Student: What is the target, and where does the binder sit on it?

Tutor: It is bacterial 50S ribosomal protein L33. The binder, an antibody Fv, is modelled against several strands and a short loop, a surface that mixes basic and hydrophobic side chains.

Student: Here is the target sequence: MKFYNLKTRSHVEVPDSDMQKKKMVRKTKNGTQTRYALVANHQGSKLFKFVSEADYKAANCKEVS

And the starting design: VH: QVQLVQSGAEVKKPGASVKVSCKASGYTIDGDLIHWVRQAPGQGLEWMGRIFVGLGDTKYAPRLQDRVTMTRDTSTSTVYMELSSLRSEDTAVYYCAREIYGRGAPMDVWGQGTTVTVSS VL: DVVMTQSPLSLPVTLGQPASISCKSSQSLSSSPDANGLNWFQQRPGQSPRRLIYKISNRDSGVPDRFSGSGSGTDFTLKISRVEAEDVGVYYCMQGALGNDTFGQGTRLEIK

In silico complex, binder last:
Amino acid sequence: MKFYNLKTRSHVEVPDSDMQKKKMVRKTKNGTQTRYALVANHQGSKLFKFVSEADYKAANCKEVS
Amino acid sequence: QVQLVQSGAEVKKPGASVKVSCKASGYTIDGDLIHWVRQAPGQGLEWMGRIFVGLGDTKYAPRLQDRVTMTRDTSTSTVYMELSSLRSEDTAVYYCAREIYGRGAPMDVWGQGTTVTVSS
Amino acid sequence: DVVMTQSPLSLPVTLGQPASISCKSSQSLSSSPDANGLNWFQQRPGQSPRRLIYKISNRDSGVPDRFSGSGSGTDFTLKISRVEAEDVGVYYCMQGALGNDTFGQGTRLEIK
């Protein structure tokens, strides 16, 4: 799966076995908002990608908080 | 429209610390990076570092890494920059600036700036 | 750290005439995964900086087409085809390709 590397400002391919998933919950004036992300540590870099709820649920990786 | 709104001007003595806030309005900040850039009177722009709000990951300019700390509060869409052991040469306008994650194009939106004056 | 060197540092220009600003990096940007990581900012008197151009040549929304960027490797240029009164200010290049972001020292554009 393609992720963005912050250090190089470029995209890198990450194997599914290196991924975890994370929910991001914030309060808004209209209630709460939940966003879904895939996260990885790959070759010493922390990587992050917003995904749909459907892709989040389908992702076969460990959920972290 | 997207805005970054910074805290007000600060006057500090040498050796003190200052903490400047940068709050996003009209936009969800948790997927973005926030850069901090300062400008001493009559001088150019100096990059201080950045924080990736989503993960809290930071990178600091080597000149400042011993004195600067950047933090975030995702519940309020606010980022903070704290500079310790202040010196007169830290007198500057401090800006926050956004980078949308994944675009490789830094600092598309800037805050209004916060004047920090360090004097005895 | 990468040093970004701008020339000239002071640029008086007659209204309606072209202006050109050079930015040179101490290391080639072409050796990094983000070889395009060169950006241009404008700071009008008394204002926050504004991004004009990102990734060498891409104008931001609302930036007039009289502004253009070019270059590669170590050598980059911002051009203004016809200077207008509102273009008065300081222009900064910035590299984001080589780890830490670094700004050039700025070029002050004035109407003579």

How should I read the variants?

Tutor: H: and L: mark the binder's heavy and light chains, each numbered sequentially, and unprefixed residues are the target's. Each variant is compared with the working design, the best so far. All structures and outcomes are computed predictions, so real binding may differ.

Student: What does L:D34A do in CDR-L1?

Tutor: It is predicted to bind better and becomes the working design. Alanine rests against R9, as aspartate does. The aspartate makes no salt bridge there, so removing it may spare the cost of partly burying a charge.

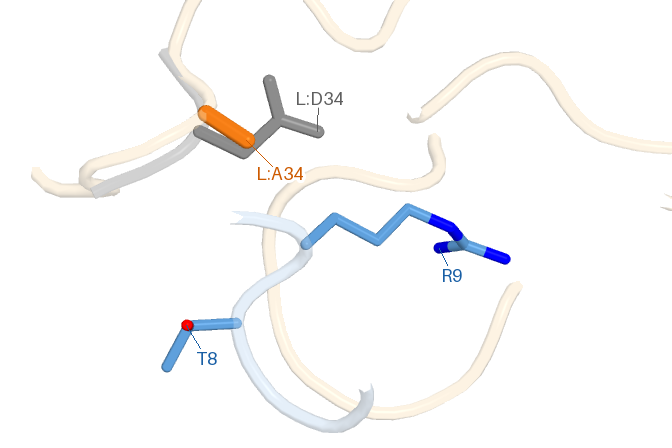
L:D34A beside T8 and R9, with the old side chain gray, the new one orange and target residues blue. In every panel, a dashed line is a polar contact in that particular model; only those that persist from model to model count as bonds in the text.

Student: How about H:G54D in CDR-H2 with H:G102Y in CDR-H3?

Tutor: Predicted affinity is about the same, so neither is kept. The glycines only graze the target, whereas H:D54 forms a salt bridge with R35 and meets F50, and H:Y102 lies against Y4. However, H:T28 and H:S77 lose their hydrogen bonds to R26, perhaps cancelling the gains.

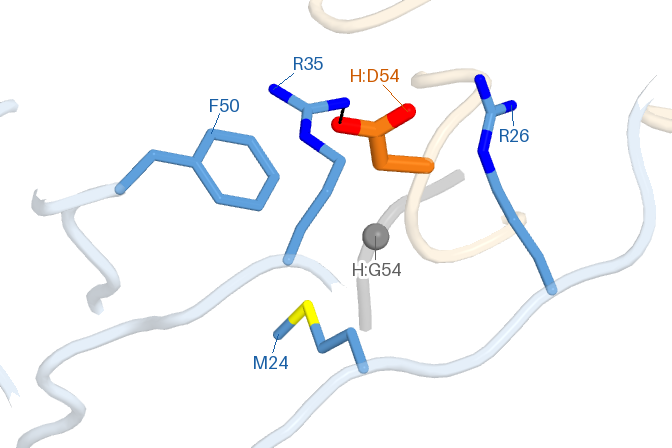
H:G54D with target residues M24, R26, R35 and F50.

Student: And H:G31M in CDR-H1?

Tutor: It is expected to leave affinity about level, and glycine stays. Methionine turns a faint touch on F50 into packing against both F50 and R35, but losing the hydrogen bond from H:T28 to R26 may offset that.

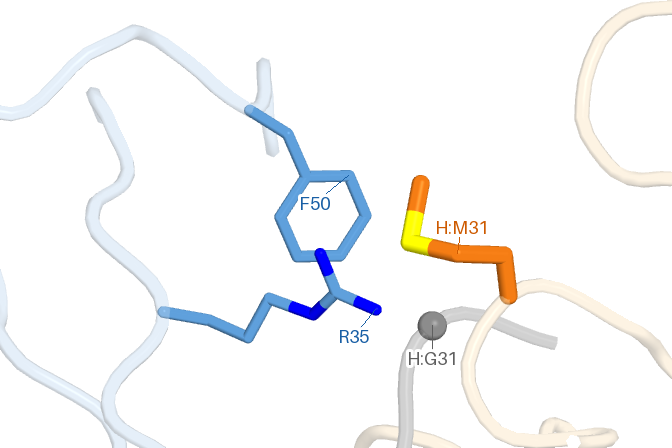
H:G31M near the target's R35 and F50.

Student: What happens with H:E99Q in CDR-H3?

Tutor: That variant is predicted to bind far worse and is dropped. Glutamate forms a salt bridge with R9, while with glutamine the antibody cannot be placed reliably on the target. Their shapes are similar, which points to the charge as what matters.

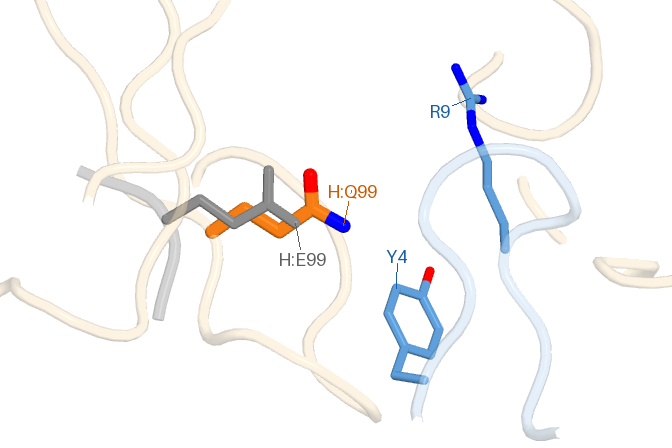
H:E99Q with Y4 and R9 of the target.

Student: What about H:F52I in CDR-H2?

Tutor: Predicted affinity is lower, so phenylalanine remains. Both residues touch L6 and F48, so the contacts alone don't explain it. A flat aromatic ring may cover this hydrophobic patch more closely than a branched chain.

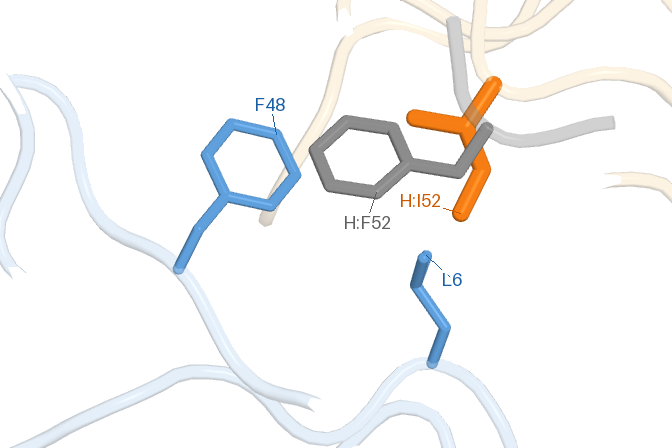
H:F52I alongside target residues L6 and F48.

Student: How does H:L33V in CDR-H1 fare?

Tutor: It is expected to enhance affinity, and it joins L:D34A in the working design. Valine keeps leucine's contact with L6 while the surroundings shift: H:R50 now meets L6, H:L55 reaches K46 and L:P33 touches S10. Meanwhile H:Y101 leaves L6, and H:T28 loses its hydrogen bond to R26. The shorter side chain may let neighboring loops settle more comfortably.

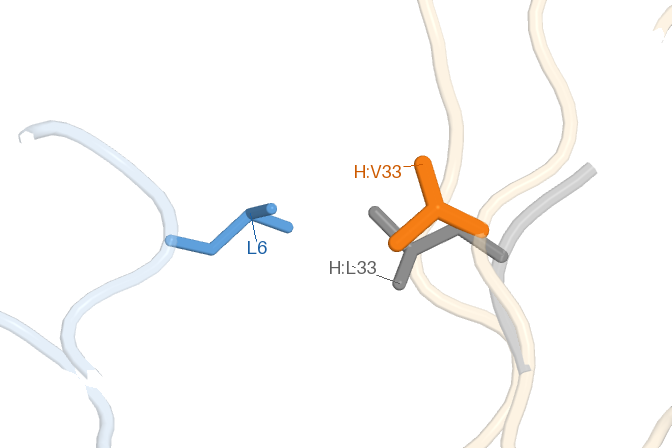
H:L33V next to the target's L6.

Student: And H:G104K in CDR-H3?

Tutor: This is expected to be a weaker binder, so glycine is retained. Its backbone hydrogen bond to Y4 gives way to lysine lying against Y4 and R9, and L:P33 loses S10. Trading that bond for a positive charge beside an arginine is probably unfavorable.

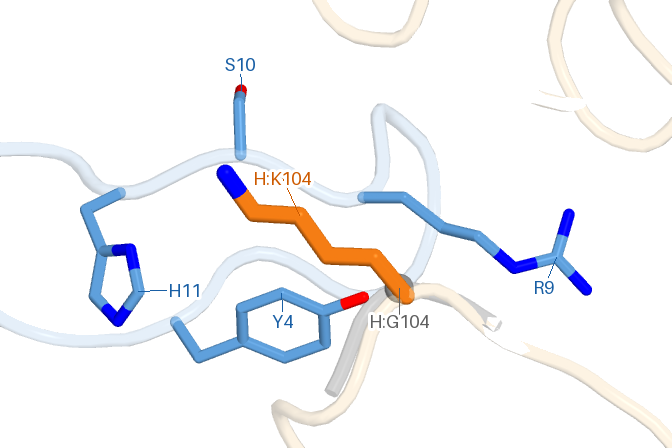
H:G104K among target residues Y4, R9, S10 and H11.

Student: What does H:Y101M do in the same loop?

Tutor: It is predicted to bind worse and is set aside. Tyrosine presses against Y4 and F48 and hydrogen-bonds to their backbone. Methionine contacts Y4 and L6 but has no hydroxyl to make those bonds, a likely reason for the decline. H:L55 also parts from K46.

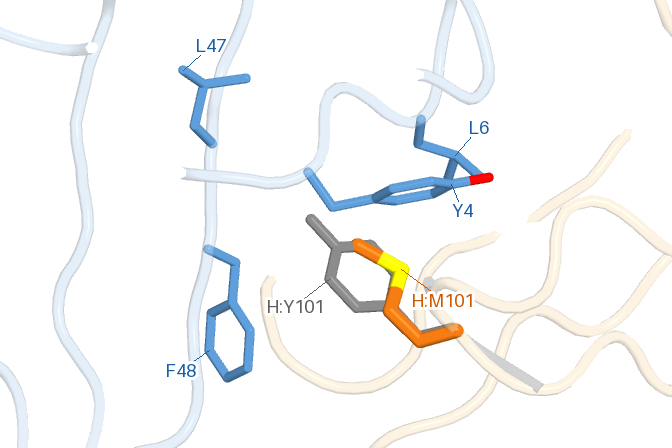
H:Y101M with the target's Y4, L6, L47 and F48.

Student: Back in CDR-H1, what about H:V33M?

Tutor: The mutation is expected to reduce affinity, so valine stays. Methionine still touches L6, and H:Y101 regains it, but the contacts of H:R50 with L6 and H:L55 with K46 disappear. That resembles the arrangement with leucine, suggesting that this position suits a compact side chain.

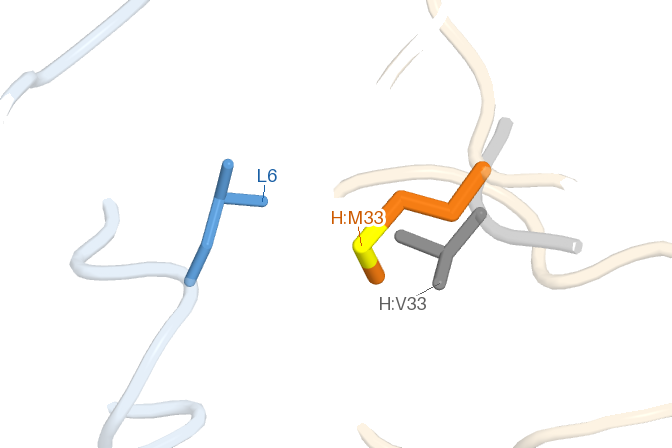
H:V33M beside target residue L6.

Student: How does H:E99V compare?

Tutor: Predicted affinity is far lower, and glutamate is kept. Valine cannot form the salt bridge with R9, and no dependable bound arrangement emerges. With polar and hydrophobic replacements both faring badly, the negative charge looks essential.

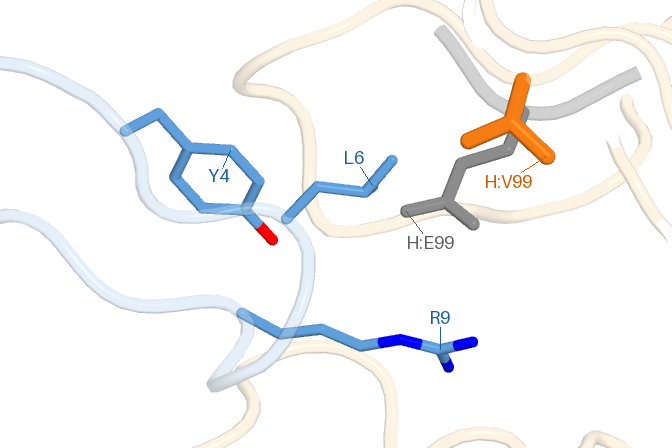
H:E99V with target residues Y4, L6 and R9.

Student: What comes of L:G96W in CDR-L3?

Tutor: It is predicted to bind about as well, and the working design stands. The backbone hydrogen bond to R9 survives, and tryptophan adds packing on that arginine. Yet H:P106 loses its own contact with R9, so one may simply replace the other.

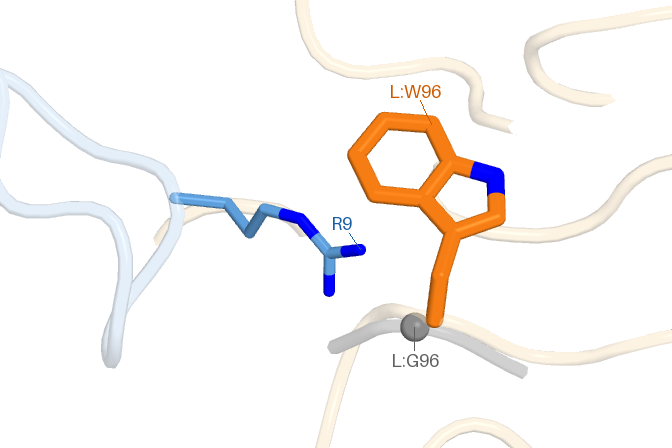
L:G96W next to the target's R9.

Student: And L:G96A?

Tutor: Again, expected affinity hardly moves, and glycine stays. Alanine makes the same exchange with H:P106 and keeps the bond to R9. Side chain size seems to matter little here, plausibly because that bond comes from the backbone.

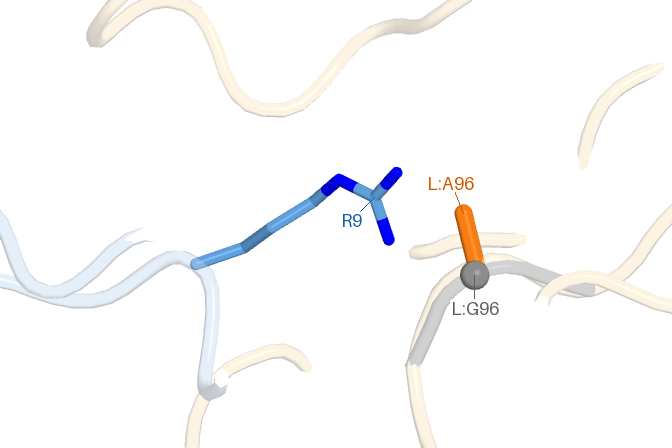
L:G96A with target residue R9.

Student: What about L:S32N in CDR-L1?

Tutor: It is expected to be a weaker binder and is not adopted. Serine and asparagine both merely brush T8, which explains little. Elsewhere H:F52 loses L6 and L:P33 loses S10, so the effect may be indirect.

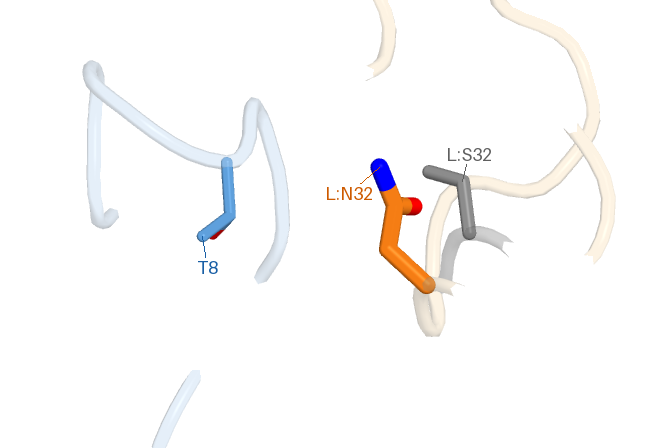
L:S32N near T8 of the target.

Student: How do H:T28D in CDR-H1 and H:G54P in CDR-H2 fare together?

Tutor: The variant is predicted to bind far better, and both enter the working design. Where threonine only leans on R26, aspartate forms salt bridges with R26 and R35. Where glycine skims M24 and F48, proline nestles against F48 and F50. H:D30 also gains a salt bridge with R26 and a backbone hydrogen bond to R35, and H:D57 pairs with K46, although H:Y101 stops packing against F48. An acid by arginines and a rigid nonpolar ring by phenylalanines both make chemical sense, but neither mutation can be credited alone.

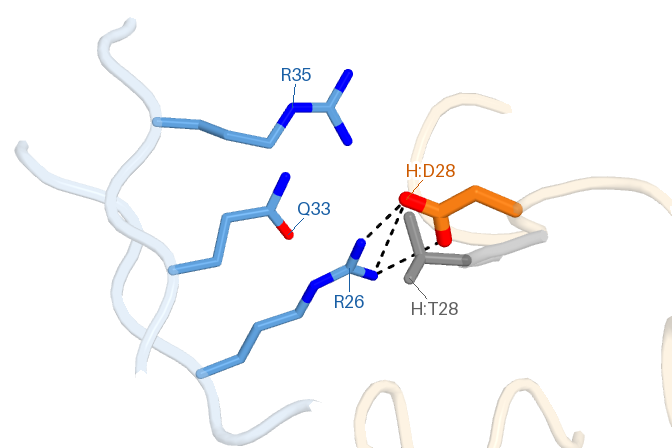
H:T28D with target residues R26, Q33 and R35.

Student: What does H:Y101L do?

Tutor: It is expected to reduce affinity sharply, so tyrosine remains. Leucine still touches Y4, but the hydrogen bonds to the backbone of Y4 and F48 vanish, as does the one from H:D30 to R35. As with methionine, hydrophobic contact alone seems insufficient.

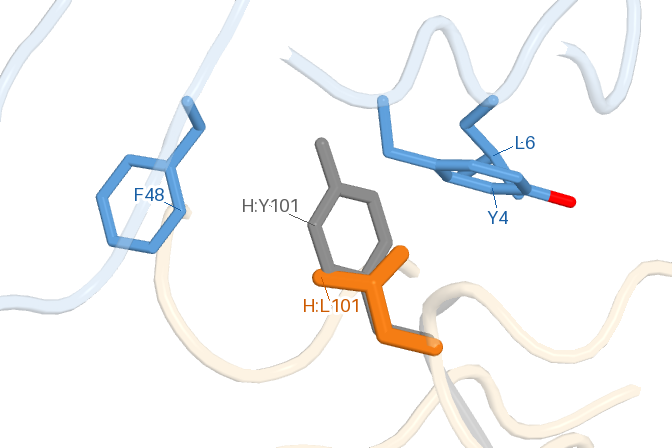
H:Y101L beside the target's Y4, L6 and F48.

Student: Which design is best overall?

Tutor: The one carrying H:T28D, H:L33V, H:G54P and L:D34A, whose predicted affinity is far higher than the starting design's. Its sequence is: VH: QVQLVQSGAEVKKPGASVKVSCKASGYDIDGDVIHWVRQAPGQGLEWMGRIFVPLGDTKYAPRLQDRVTMTRDTSTSTVYMELSSLRSEDTAVYYCAREIYGRGAPMDVWGQGTTVTVSS VL: DVVMTQSPLSLPVTLGQPASISCKSSQSLSSSPAANGLNWFQQRPGQSPRRLIYKISNRDSGVPDRFSGSGSGTDFTLKISRVEAEDVGVYYCMQGALGNDTFGQGTRLEIK

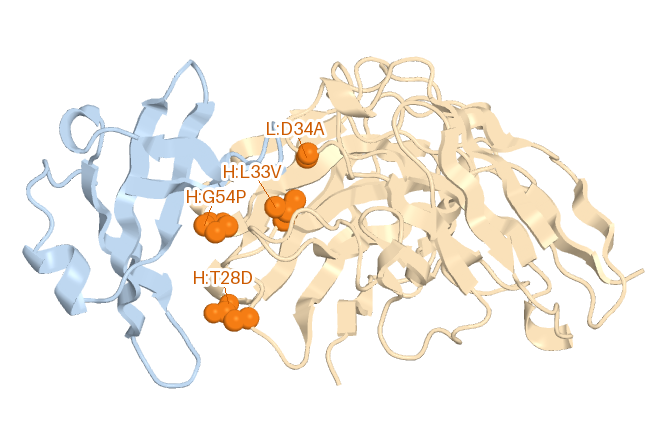
The whole final complex, with the target pale blue, the binder pale orange and side chains that differ from the start as orange spheres.

Student: So what does this target want from a binder?

Tutor: The predictions favor acids that pair with its basic residues: H:E99 above all, joined by L:D101 at R9, with H:D28 and H:D30 at R26 and R35, and H:D57 at K46. They favor tyrosine at H:101, bonding to the backbone of Y4 and F48. Over L6, F48 and F50, they prefer compact H:V33, aromatic H:F52 and nonpolar H:P54, though H:P54 and H:D28 are supported only as a pair. At L:34, where aspartate finds no salt bridge, alanine is preferred.

Extra bulk at H:31 or L:96 brings no expected gain. The predictions argue against longer side chains at H:33, isoleucine at H:52, lysine for H:G104 and asparagine at L:32, and most strongly against removing the charge of H:E99 or the hydrogen-bonding tyrosine at H:101.